# Fitting a minibinder to the loops of an SGNH esterase

A tryptophan, the largest of the amino acids, sits in a loop of the SGNH hydrolase-type esterase domain-containing protein from Negativicoccus succinicivorans. It marks the site our 66-residue minibinder is modelled against.

The target sequence: MHLLAAGDSLTYGFDVPMPSRWLTKLAAALPDLQVTNLGMCGAGLDQVLQRAERTLREPGAYDRLFLMAGSNDIMQDAENEQPLNIRPLVRKITAFTSAHAALPIVIGIPPEITKEAIYTGWQSAPAFPYAVAAFQEYGDALVRAFPQATLDFRRLLAPNEYDDGVHPNIYGYAKMAKHAQTYFASSNS

The starting binder: MERSFFFRQQRRLRRLRKLLRQGQAIVYEKDNGRVVFELADGSEFEFDPDDEEAIREADELIEELA

A model of the two together, with the target as the first chain:
Amino acid sequence: MHLLAAGDSLTYGFDVPMPSRWLTKLAAALPDLQVTNLGMCGAGLDQVLQRAERTLREPGAYDRLFLMAGSNDIMQDAENEQPLNIRPLVRKITAFTSAHAALPIVIGIPPEITKEAIYTGWQSAPAFPYAVAAFQEYGDALVRAFPQATLDFRRLLAPNEYDDGVHPNIYGYAKMAKHAQTYFASSNS
Amino acid sequence: MERSFFFRQQRRLRRLRKLLRQGQAIVYEKDNGRVVFELADGSEFEFDPDDEEAIREADELIEELA
Repeated sequence: MHLLAAGDSLTYGFDVPMPSRWLTKLAAALPDLQVTNLGMCGAGLDQVLQRAERTLREPGAYDRLFLMAGSNDIMQDAENEQPLNIRPLVRKITAFTSAHAALPIVIGIPPEITKEAIYTGWQSAPAFPYAVAAFQEYGDALVRAFPQATLDFRRLLAPNEYDDGVHPNIYGYAKMAKHAQTYFASSNS
Repeated sequence: MERSFFFRQQRRLRRLRKLLRQGQAIVYEKDNGRVVFELADGSEFEFDPDDEEAIREADELIEELA
């Protein structure tokens, strides 16, 4: 099986050596799984979908898509210090999956951010509560929209498994890989 | 030569984090291992992360934008 993994820095495996990236570990753990990592650090949902769309123009190249995006959209929009409307993100994902109905798609639900994101400069203190609320609402909406097709990374990582309050460290990525291994091993039948 | 060497330096990481947070750049790897910086104005800078001269040029770009 050839998995195309589309996303942002959380898909890429930001700030760790390549062998420690969760998708590298996943591919190593499942010998029948080949992974193409399309993670784009800093990308919003629109850019993630555009790259995925361009890559999928090669017919028959991929057997499944993993799509996890929206964290950068949420964090950047939260800096307006107002309640976010996450519904457009879910609608764009729904439209994308409907346009690619013949391709099995797994929707990744991103891990939530922690207060350390303030201290490392990823999120301003006034924006942080808006971002947290939006991450919770977004994750719940994704589960409702894709109840049979989500890989959920919320509530997975302990605080000491984050590097900067946004990105996992090497232990957090290893835990993501193990969680994903359970999902893909059970659904690969 | 180690892959992903470009992202592991702490000074570069701090500056890159600022760019990413502000929406000033998107950074990704192509299938051939080359790194792409897509800037807010739509321009792109592509380089080989194992090429020391290319790394210096990328660092100059990050420093100028940060």

That tryptophan is the target's Trp122. The binder's second helix meets it with Arg17, Leu20 and Arg21, while the binder's first strand runs alongside target Met40 and Cys41. Both chains have an Arg21, so watch which is which.

A script chooses the swaps, and each design is built on the running best and compared with it. All structures and binding outcomes here come from computation, not from experiment.

## 1. I26F

With I26F, the binder is predicted to bind more tightly. On the first strand, Ile26 rests against target Met40, Ala43 and Gln47. Phe26 keeps those partners and adds Gly42. Glycine has no side chain, so a broad ring plausibly covers its exposed backbone better.

Elsewhere, binder Val27 settles against target Cys41, and binder Ser4 gains a hydrogen bond to target Asp15. This becomes the running best.

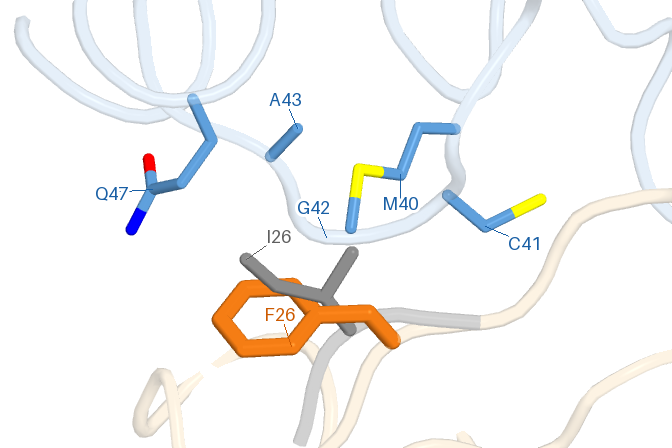
I26F, with the old side chain in gray, the new one in orange, and target Met40, Cys41, Gly42, Ala43 and Gln47 in blue. These views use one predicted model apiece and draw its polar contacts as dashes; a bond that most other predictions lack is treated as absent in the text.

## 2. E2A/Q10P/A25L

E2A/Q10P/A25L ranks better, and all three swaps carry forward. Binder position 2, in a loop, gives up a faint contact with target Ile170. Position 10, in the second helix, has no lasting target contact before or after. On the first strand, Ala25 grazes target Cys41 and Gly42, while Leu25 grazes only Cys41.

Some other contacts disappear, including binder Ser4's new hydrogen bond, so the interface does not explain the gain.

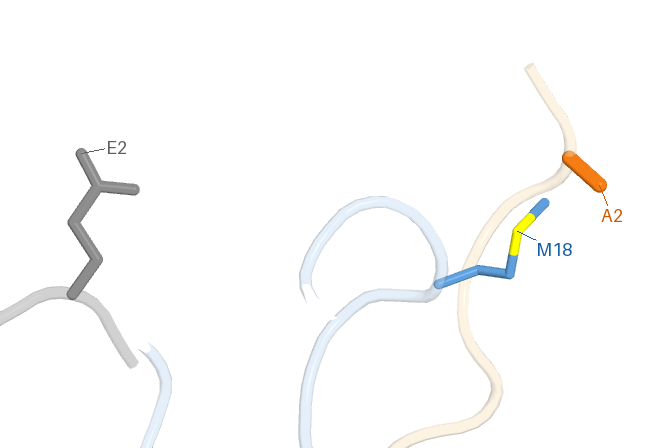
E2A near target Met18, with the old binder laid onto the new pose.

## 3. F5Y/E29D/E38M

Predicted binding is about the same with F5Y/E29D/E38M, so the running best stands. Like Glu29 before it, the first strand's Asp29 packs against and hydrogen-bonds to target Tyr12 and forms a salt bridge with target Arg21. The shorter acid apparently still reaches. On the second strand, Met38 turns a glancing contact with target Met40 into packing, while position 5 in the first helix stays off the interface.

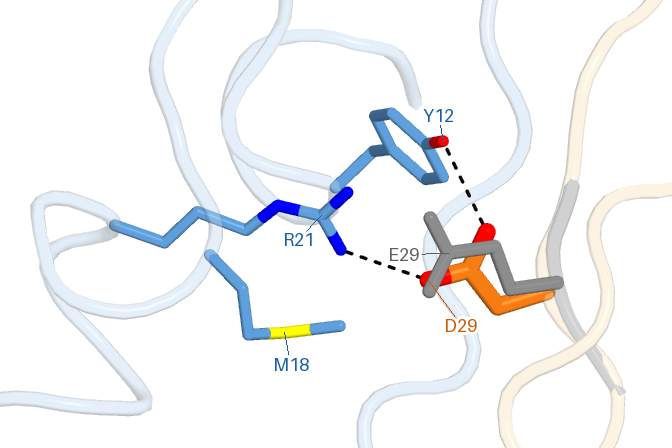
E29D beside target Tyr12, Met18 and Arg21.

## 4. F5R/R21M/F26D

F5R/R21M/F26D ranks far worse and is dropped. The binder can no longer be placed reliably, so only the old contacts offer clues.

Binder Arg21 normally pairs with target Glu79, hydrogen-bonds to the backbone of Gly121 and Trp122, and lies against the tryptophan. Methionine cannot supply those polar bonds. Asp26, meanwhile, puts a small charged group where a ring covers a largely nonpolar patch. Either swap could be responsible, and both are likelier causes than replacing Phe5, which has no stable target contact.

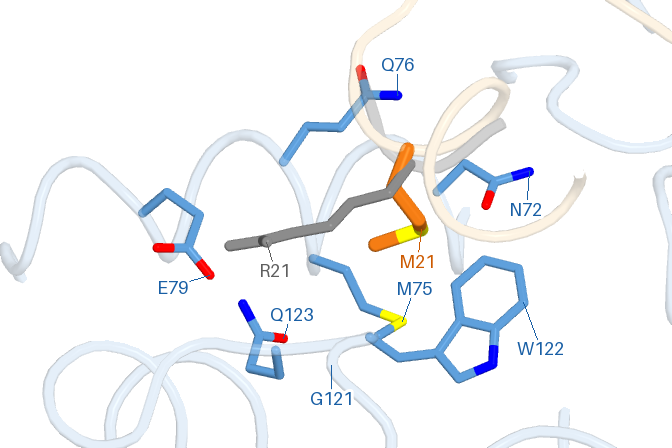
R21M laid onto the earlier design's pose, among target residues including Gln76, Glu79, Gly121 and Trp122.

## 5. Q22K

Q22K leaves the modelled interaction essentially unchanged and is not kept. Although position 22 follows binder Arg21 in the second helix, neither glutamine nor lysine holds a contact with the target there.

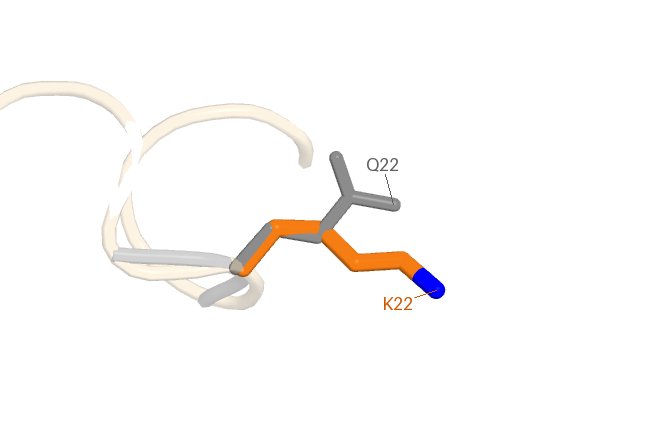
Q22K, with no target residue near enough to draw.

## 6. R3I/F5E

The modelled interaction gets stronger with R3I/F5E, our new running best. Both swaps lie in the first helix. Arg3 has no regular partner, whereas Ile3 brushes target Tyr12 and Arg21. Position 5 remains out of contact.

Nearby, binder Ser4 gains packing against target Val16, and binder Phe7 against target Tyr12 and Phe14, while binder Leu13 leaves target Asp15. A less positive helix may sit more comfortably near the target's Arg21, but the two swaps' effects cannot be separated.

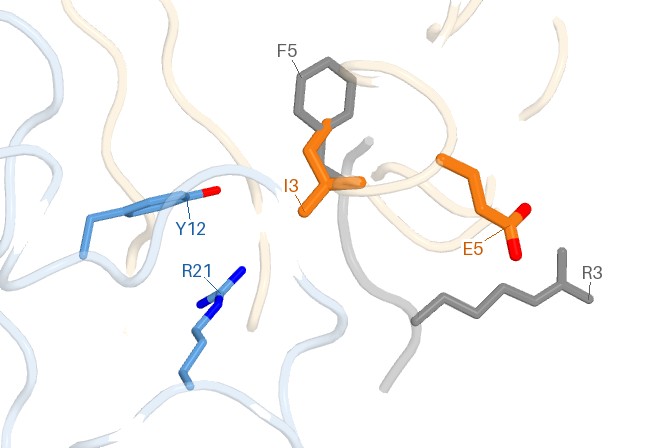
R3I/F5E with target Tyr12 and Arg21, the old binder overlaid on the new pose.

## 7. R17K/E57A

R17K/E57A makes a far poorer predicted binder and is discarded. Binder Arg17 lies across target Thr120, Gly121 and Trp122 and hydrogen-bonds to the Thr120 backbone. Lys17 keeps that bond but packs only against Trp122. Binder Arg21 also loses its salt bridge to target Glu79, and binder Phe7 leaves target Tyr12 and Phe14.

Position 57, in the third helix, is off the interface, so suspicion falls on R17K. Arginine's flat guanidinium group may fit this loop in a way that lysine, despite the same charge, cannot.

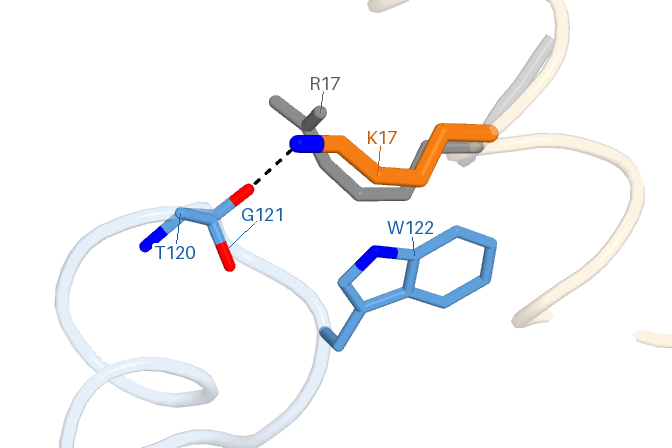
R17K against target Thr120, Gly121 and Trp122.

## 8. R14A/Q22K/I62A

Predicted binding is weaker with R14A/Q22K/I62A, and the running best stays. None of these positions holds a target contact before or after. Even so, binder Phe7 loses target Tyr12 and Phe14, and binder Arg17 loses target Gly121, while binder Glu29 gains a backbone hydrogen bond to target Arg51.

Since Q22K is neutral in design 5, trimming Arg14 in the second helix or Ile62 in the third may disturb the binder's own structure.

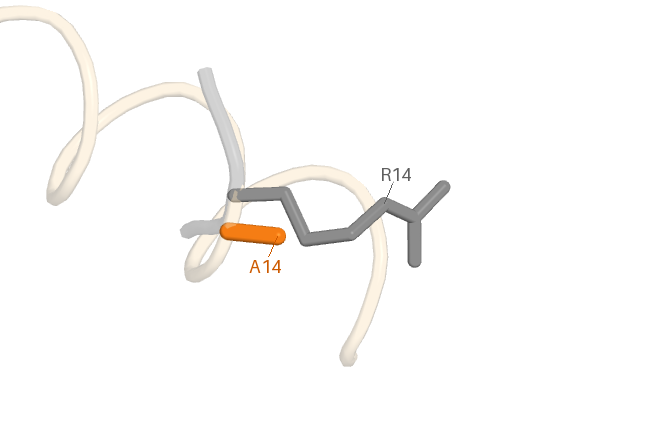
R14A, with no target residue within drawing range.

## 9. Q22K/E57A

Q22K/E57A ranks about level with the running best and is set aside. Neither position engages the target. Binder Phe7 again loses target Tyr12 and Phe14, and binder Arg17 loses target Gly121, so those losses alone seem insufficient to explain designs 7 and 8. Tolerance of E57A here also strengthens the case against R17K.

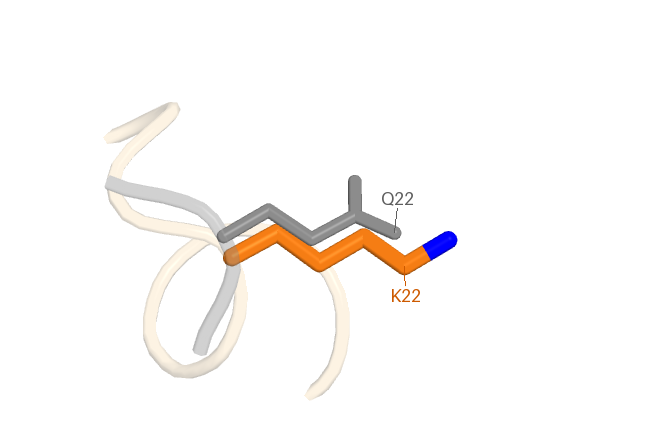
Q22K from Q22K/E57A, with no target residue close enough to show.

## 10. Q22K

Tried alone on the current running best, Q22K makes no appreciable difference to predicted binding. Lys22 now skims target Gln76, a contact that Gln22 lacks but that is apparently too slight to matter. Glutamine stays.

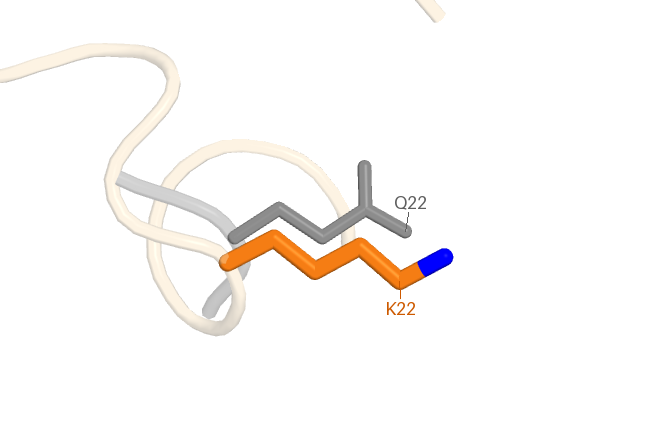
Q22K in the second helix, with no target residue near enough to draw.

## 11. E64R

E64R ranks about the same and is not adopted. It reverses a charge in the third helix, where neither side chain finds a partner on the target.

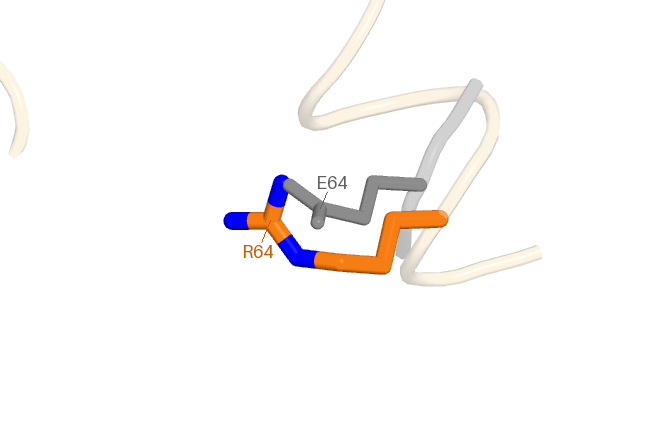
E64R, with the target too distant to draw.

## 12. L39Q

With L39Q, the modelled interaction holds steady. This second-strand position goes from nonpolar to polar without engaging the target in either form. The running best keeps its leucine.

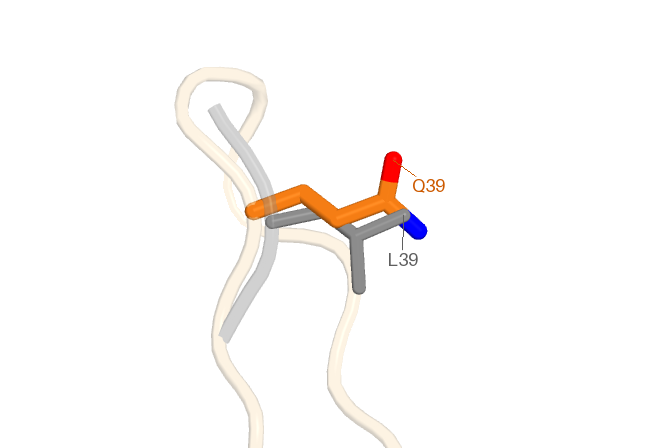
L39Q, with no target residue close enough to appear.

## 13. L20Q/V27W

L20Q/V27W is predicted to bind far more weakly and is rejected. No dependable bound arrangement emerges. In the running best, Leu20 nestles among target Phe14, Cys41 and Trp122, a greasy cluster that probably suits a polar amide poorly.

Binder Val27 packs against target Cys41, and their backbones share a hydrogen bond. A bulky tryptophan could push those backbones apart. Either swap, or both, may account for the result.

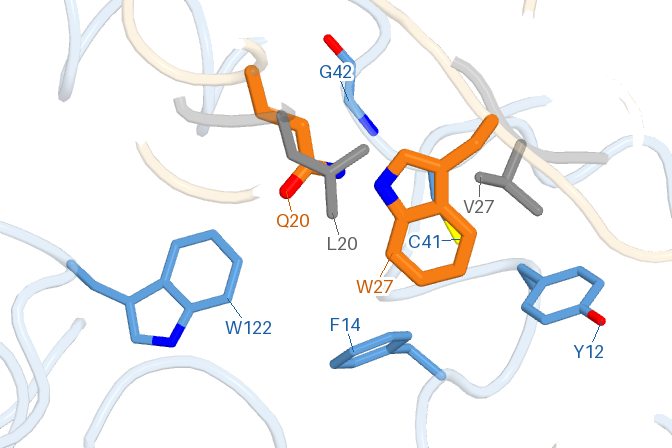
L20Q/V27W with target Tyr12, Phe14, Cys41, Gly42 and Trp122.

## 14. I3H/S4F/F26L

I3H/S4F/F26L ranks worse, so none of its swaps carries forward. In the first helix, His3 replaces light contacts with a hydrogen bond to target Arg21, and Phe4 covers the same target residues as Ser4: Asp15, Val16 and Pro17.

Leu26 retains target Gly42, Ala43 and Gln47 but loses Met40, which fits a preference for the ring. Among other shifts, however, binder Arg17 stops packing against target Thr120 and Gly121, and the blame cannot be pinned on one swap.

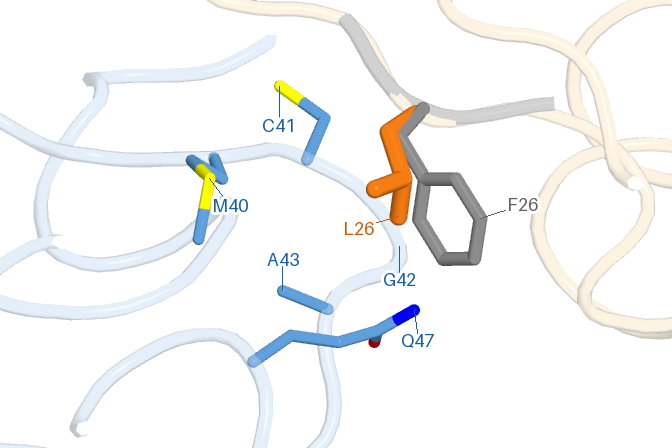
F26L beside target Met40, Cys41, Gly42, Ala43 and Gln47.

## 15. E52P

E52P gives a comparable predicted binder and is not retained. Proline can disrupt a helix, but it seems tolerated at this third-helix position, where neither residue has a lasting target contact.

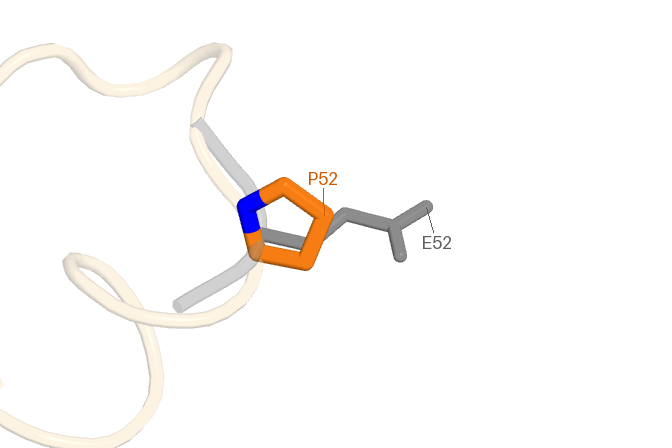
E52P, with no target residue in drawing range.

## 16. K30L/E53A

Predicted binding hardly moves with K30L/E53A, leaving the running best in place. Position 30 in the first strand and position 53 in the third helix both stay clear of the target.

Elsewhere, binder Arg17 trades its hydrogen bond to target Thr120 for salt bridges with Asp163 and Asp164. Binder Leu13 regains target Asp15, while binder Phe7 loses its aromatic partners. These gains and losses may roughly cancel.

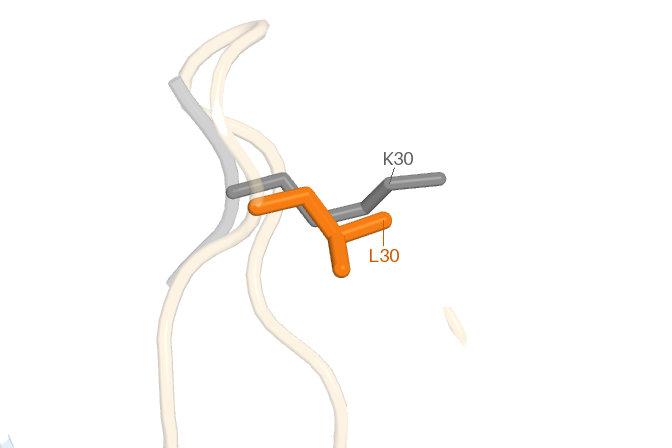
K30L, with no target residue near enough to show.

## What this target wants

The overall best is design 6, which carries E2A/R3I/F5E/Q10P/A25L/I26F. It ranks far better than the start, and its interface is predicted with confidence.

Its sequence: MAISEFFRQPRRLRRLRKLLRQGQLFVYEKDNGRVVFELADGSEFEFDPDDEEAIREADELIEELA

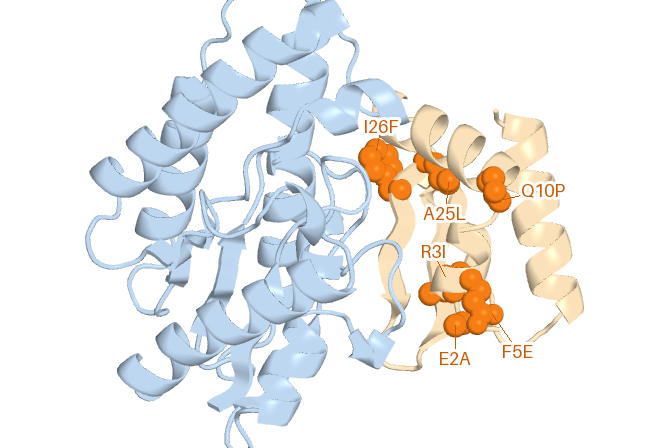
The final complex, with the target in pale blue, the binder in pale orange, and side chains that differ from the start as orange spheres.

Around target Trp122, the predictions favor arginines at binder positions 17 and 21, where they combine packing with hydrogen bonds to the loop's backbone. Binder Arg21 also pairs with target Glu79. Between the arginines, nonpolar Leu20 spans target Phe14, Cys41 and Trp122, with binder Leu13 and Leu16 also covering Phe14.

Along the first strand, they favor an aromatic ring at position 26, the only gain traced to a single swap. Beside it sit a compact Val27 against target Cys41, Tyr28 against target Met40 and Arg51, and an acid of either length at 29 for target Tyr12 and Arg21. In the first helix, Ser4 rests on the target's Asp15 to Pro17 loop, and binder Arg8 forms a salt bridge with Asp15.

The predictions argue against lysine at 17 and, less certainly because the swaps come in groups, against polar residues at 20 or 26, leucine at 26, methionine at 21 and bulk at 27. Most swaps away from the interface change little, but cutting both Arg14 and Ile62 back to alanine also looks best avoided.